Target, an alpha/beta hydrolase: MTRHIVLVHGAWQGAWAFDAWLPLLRERGWQPHAVDLPGNGWPPLGDAPASLAAYTAHVAGVVEALDEPAVVLGHSGGGITASQVAEALPQRVAALVYLAGMMLPSGLGFGELVQQVQAEQPGRDFSGITPWLQWNADRSASRVPAEGALRCFVHDCAPAAAAQAAALLRPQPESGRAMVNRLTPERFGRVPRFYVECLDDQSVYHPLQARMQQLSPGARRLTLPCGHVPQLAAPQALTDLLLPELEALLP

Starting minibinder, 65 residues: MTKPEQIREKMKVVLAKANRYGEVRDNNPPDSGDAIREKDSLFMETAALIDQIADIRAGGEVFTN

The binder's second helix lies against a largely nonpolar helical patch that includes target A146, L150, A163 and A167. Its tail follows the target loops around W135 and R143. All structures and changes in binding here are computed, not measured. Each mutant is compared with the reference, the best design so far.

## M44Q/A47H/F63L

Problem: Assess whether M44Q/A47H/F63L damages predicted binding.

Solution: It does; predicted binding suffers. Binder M44 touches target E147, A47 sits against target A146, and F63 nestles among the target loops. The mutant cannot be placed reliably, and no substitution can be blamed individually.

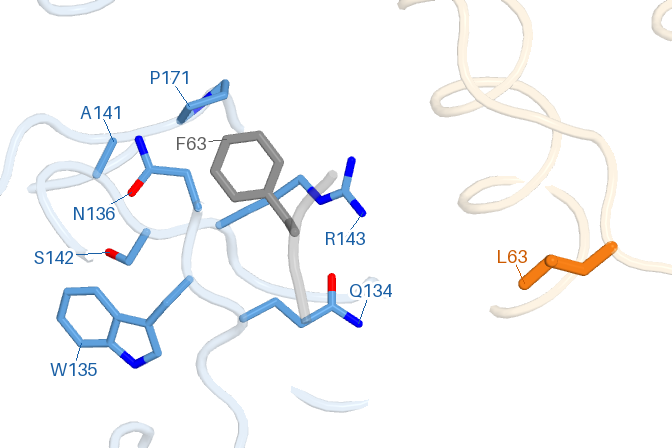
F63L overlaid on the earlier pose near target W135, R143 and P171, with the old side chain gray, the new orange and target residues blue. In every panel, a dashed line is a polar contact in that particular model; the description keeps to bonds found in a majority of the models.

## D51E

Problem: Is D51E a predicted upgrade?

Solution: No, a downgrade. Binder D51, in the second helix, touches target P145 and hydrogen-bonds to the target A146 backbone. The mutant's pose is uncertain. Glutamate keeps the charge but may be too long for that bond.

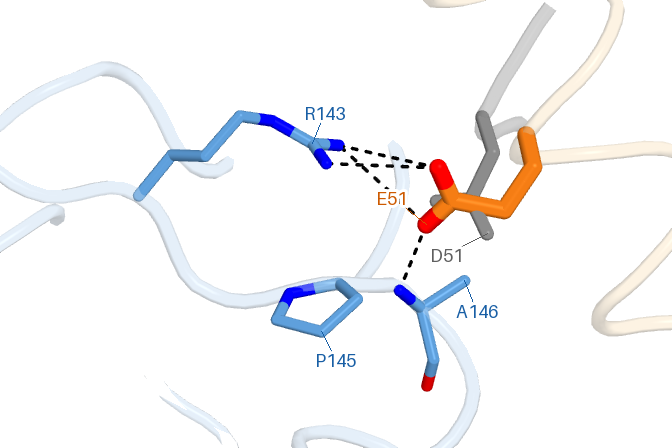
D51E beside target R143, P145 and A146.

## R57K

Problem: Is the R57K mutant's predicted binding stronger or weaker?

Solution: Neither; about equal. Binder R57, in the second helix, lies near the like charge of target R170. Lysine, still positive, rests against target W42 instead. The reference stays.

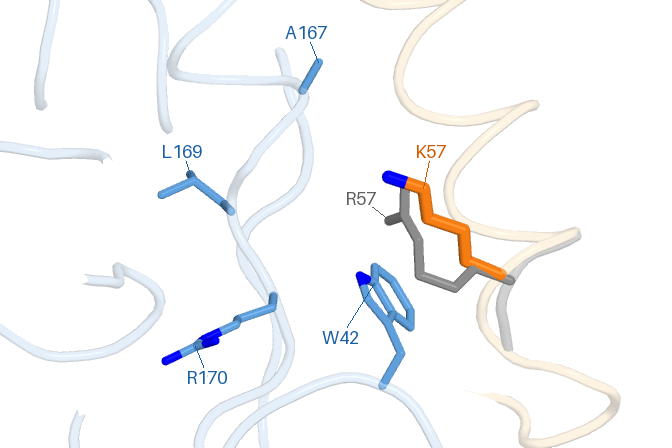
R57K with target W42, A167 and R170.

## V62L/F63L/T64W

Problem: If we make V62L/F63L/T64W, do we lose predicted affinity?

Solution: Yes, it falls sharply. In the binder's tail, V62 only grazes the target, F63 packs extensively, and T64 pairs backbone to backbone with target W135. No dependable pose emerges. Losing the aromatic ring may contribute, but its neighbours change too.

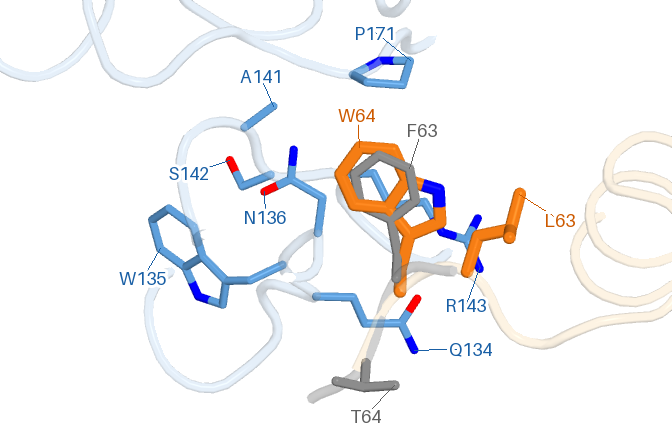
T64W and F63L near target W135, N136 and R143.

## E45Q

Problem: Might you tell me whether E45Q makes this a weaker binder in the predictions?

Solution: Not weaker, just equivalent. Neither side chain at this second-helix position contacts the target consistently. The reference keeps E45.

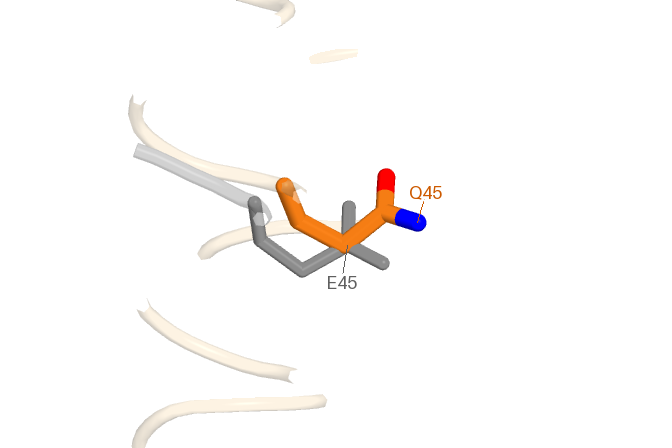
E45Q, with no target residue close enough to draw.

## M44N/E61H/N65F

Problem: Could you advise whether M44N/E61H/N65F weakens or strengthens the modelled grip?

Solution: It weakens it greatly. Binder M44 leans on target E147, while in the tail E61 hydrogen-bonds to target N136 and N65 brushes target P131 through Q134. The mutant has no trustworthy pose, so the cause remains open.

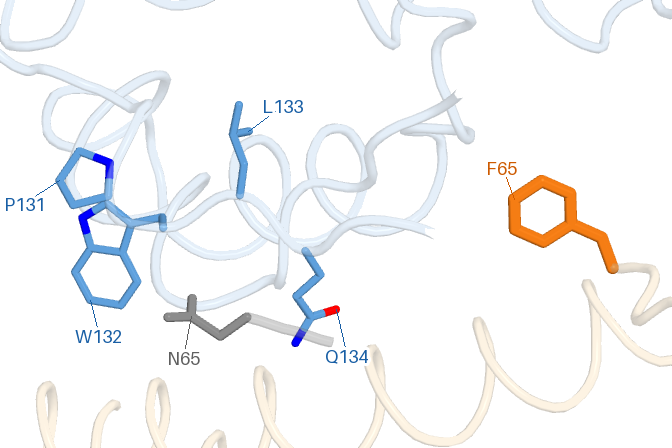
N65F overlaid on the earlier pose beside target P131 through Q134.

## I50V/A58E/F63E

Problem: Assess whether I50V/A58E/F63E damages predicted binding.

Solution: It does, badly. Binder I50 covers target A146, A163, A166 and A167, and A58 skims target R143. Valine shortens one nonpolar anchor while glutamate puts a charge in place of another, F63. Either could hurt, but the pose is too uncertain to tell.

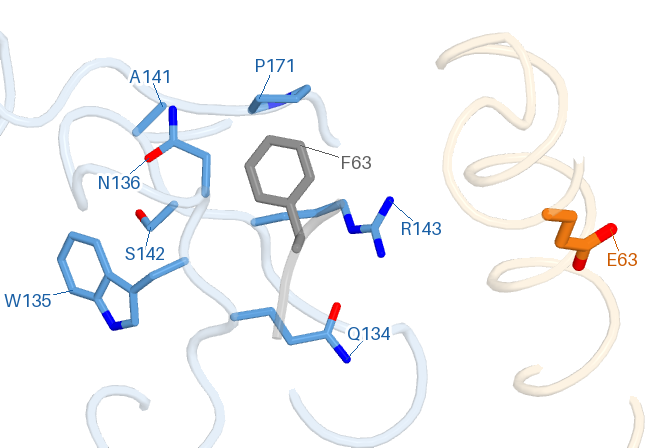
F63E overlaid on the earlier pose near target W135, R143 and P171.

## R25Q/Q52E/F63W

Problem: Is R25Q/Q52E/F63W a predicted upgrade?

Solution: Yes, and it becomes the reference. Binder W63 keeps all of phenylalanine's contacts, and its larger ring also reaches target W42. Binder E61 switches its hydrogen bond from target N136 to W42, and binder Y21 meets target P159. Helical positions 25 and 52 make no lasting contact before or after, so tryptophan is a plausible cause, though it is not tested alone.

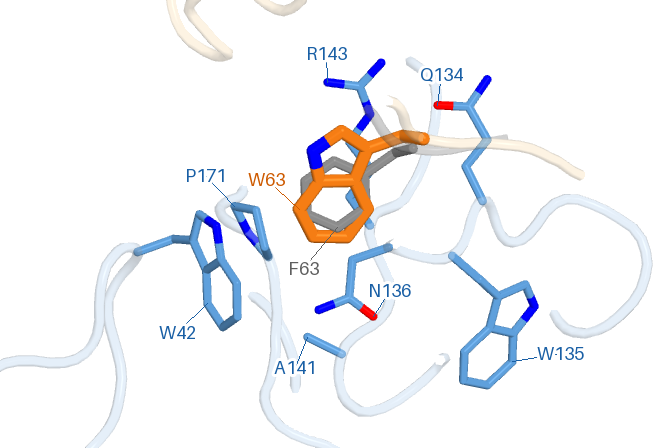
F63W among target W42, W135, R143 and P171.

## E45Q with W63 present

Problem: On this reference, is the E45Q mutant's predicted binding stronger or weaker?

Solution: Much stronger, and Q45 is carried forward. It still has no steady target contact, yet the binder's first helix engages: M11 meets target Q164 and A167, and L15 meets target A160. Binder F43 and D51 give up some packing. The effect appears indirect, and the contacts do not explain why this substitution was neutral earlier.

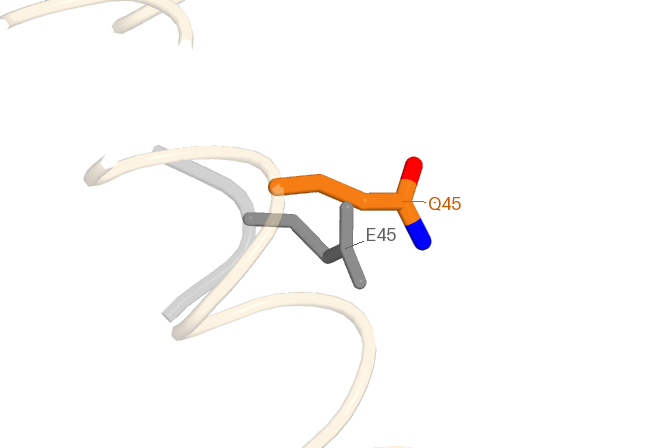
E45Q, with no target residue within drawing range.

## R57K with Q45 present

Problem: If we make R57K now, do we lose predicted affinity?

Solution: Yes, it drops steeply. Binder R57 now hydrogen-bonds to the target A167 backbone and lies against target R170. Lysine only skims target W42 and A167, and binder M11 and L15 lose their contacts. Arginine probably matters once it makes that bond, which the starting design lacks.

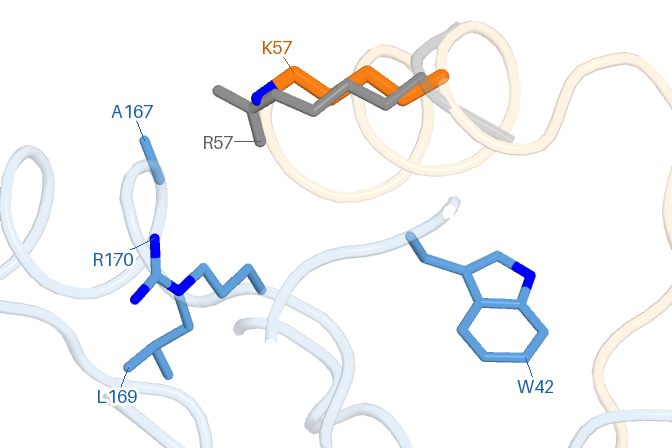
R57K near target W42, A167 and R170.

## E61L

Problem: I was wondering whether E61L makes this a weaker binder in the predictions.

Solution: Yes, far weaker. Leucine cannot replace the hydrogen bond from binder E61 to target W42, and finds no stable contact. Binder M11 and L15 also disengage, suggesting that this polar link in the tail steadies the wider pose.

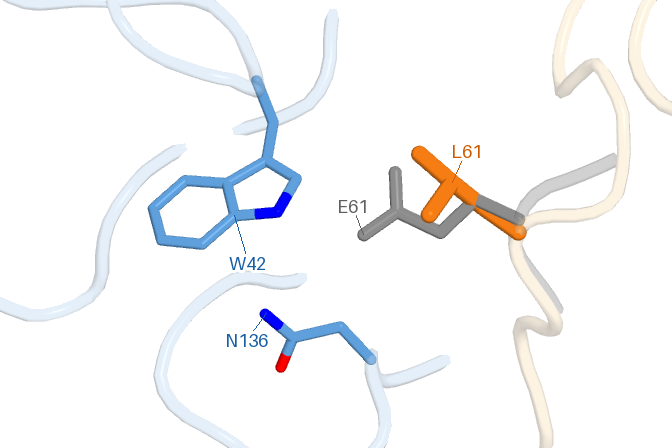
E61L beside target W42 and N136.

## L15N/D51W/N65D

Problem: Could you advise whether L15N/D51W/N65D weakens or strengthens the modelled grip?

Solution: It weakens it severely. Binder N15 loses leucine's contact with target A160. W51 lies against target Q134 and R143 through P145, but forfeits the bond to target A146. D65 loses asparagine's hydrogen bonds to the backbone of target P131, W132 and L133. Any of these losses could contribute.

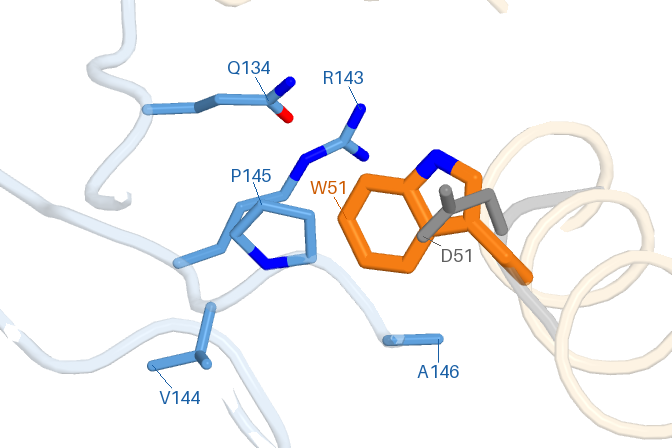
D51W among target Q134 and R143 through A146.

## A47H

Problem: Assess whether A47H damages predicted binding.

Solution: It does; predicted binding suffers. Histidine touches target A146 and E147 just as alanine does, but neighbouring binder M44 loses target E147. The ring may crowd a closely fitting stretch of helix.

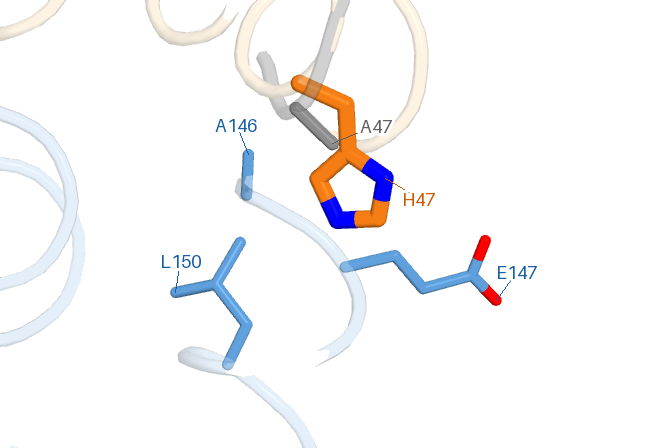
A47H beside target A146, E147 and L150.

## A47Y

Problem: Is A47Y a predicted upgrade?

Solution: No, a large downgrade. Tyrosine keeps target A146 and trades target E147 for L150 and A163, while binder M11 and L15 lose contact. Its bulk probably pries the first helix away from the target.

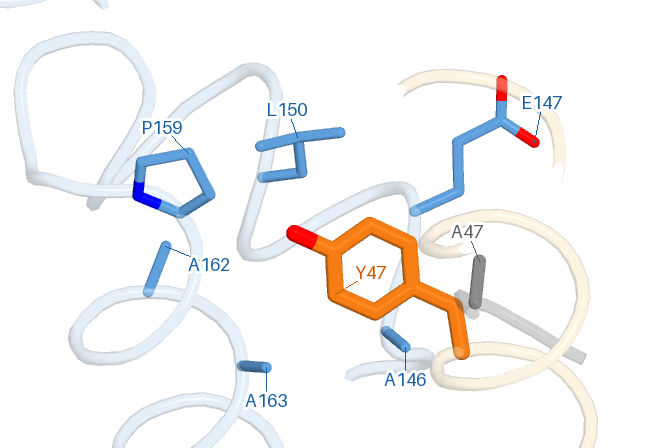
A47Y among target A146, L150 and A163.

## T46I

Problem: Is the T46I mutant's predicted binding stronger or weaker?

Solution: Stronger, and it becomes the reference. In the binder's second helix, threonine grazes target A163, and isoleucine grazes target L150 as well. Binder A18 gains target A160, and binder F43 gains target E147. Replacing a hydroxyl with hydrocarbon may suit this nonpolar patch, though direct contact stays light.

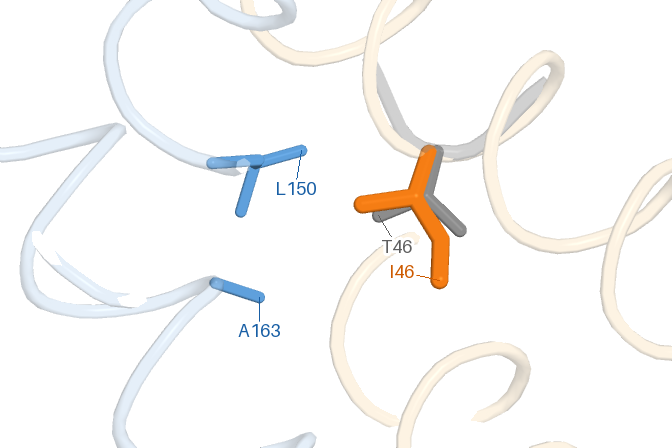
T46I beside target L150 and A163.

## L15I/F43I/A47L

Problem: If we make L15I/F43I/A47L, do we lose predicted affinity?

Solution: Yes, it falls. Binder F43 spans target E147, L150 and R151, whereas isoleucine only brushes L150. Binder position 15 shifts from target A160 to Q164, and L47 adds target L150. The lost ring and extra bulk at 47 are both suspects.

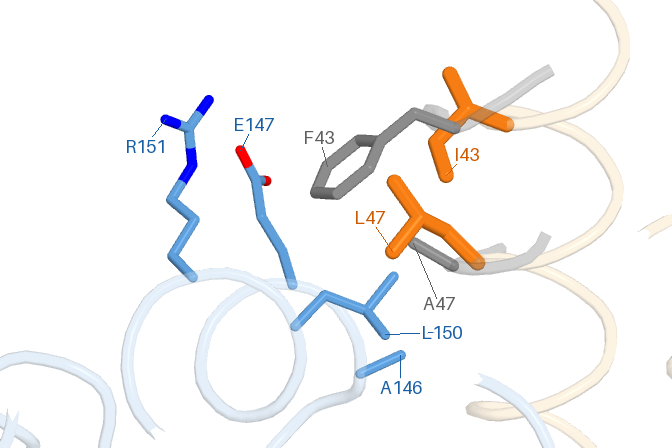
A47L and F43I near target A146, E147, L150 and R151.

## F43P

Problem: Might you tell me whether F43P makes this a weaker binder in the predictions?

Solution: Yes, weaker. Proline retains none of binder F43's packing against target E147, L150 and R151. Lacking a backbone NH, it may also disturb the second helix.

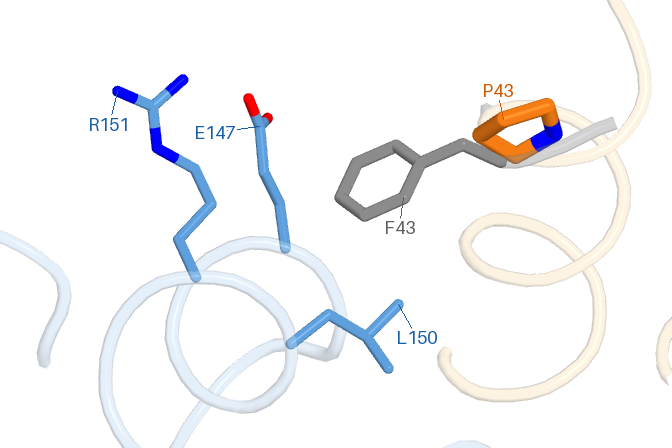
F43P with target E147, L150 and R151.

## A58L

Problem: Could you advise whether A58L weakens or strengthens the modelled grip?

Solution: Neither; it is essentially unchanged. Alanine in the second helix skims target R143, while leucine reaches target P171. The salt bridge to target R143 passes from binder D55 to D51, and binder N65 loses two backbone partners. Gains and losses seem to cancel, so A58 stays.

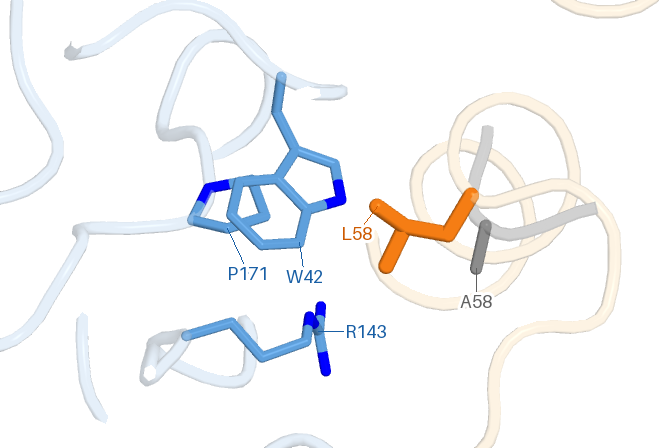
A58L near target W42, R143 and P171.

## What the target favors

The best design carries R25Q/E45Q/T46I/Q52E/F63W. It has a confidently modelled interface and far stronger predicted binding than the start.

Final sequence: MTKPEQIREKMKVVLAKANRYGEVQDNNPPDSGDAIREKDSLFMQIAALIDEIADIRAGGEVWTN

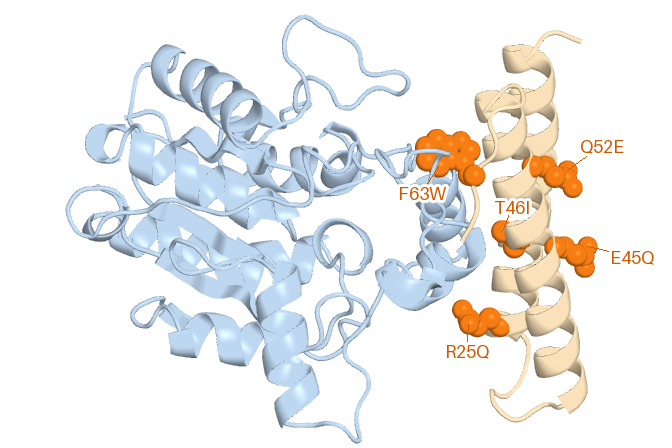
The final complex, target pale blue and binder pale orange, with side chains that differ from the start as orange spheres.

On the target's helical patch, the predictions favor nonpolar packing: an aromatic at binder position 43, isoleucine at 46 and 50, and a small alanine at 47. Binder M11, L15, A18 and Y21 extend that surface from the first helix, and uncharged Q45 seems to help indirectly in the later design. Among the target loops, a large aromatic at binder position 63 appears to fit best.

The predictions also favor keeping specific polar links: binder D51 and R57 to the backbone of target A146 and A167, binder E61 to target W42, and binder T64 and N65 to the target's loop backbone. Binder D55 adds a salt bridge to target R143.

They disfavor bulk at binder position 47, proline at 43, leucine at 61 and small or charged replacements at 63, though the last are tested only in combination. Even charge-preserving substitutions, such as D51E or R57K, can cost predicted affinity where the original side chain bonds to the target's backbone.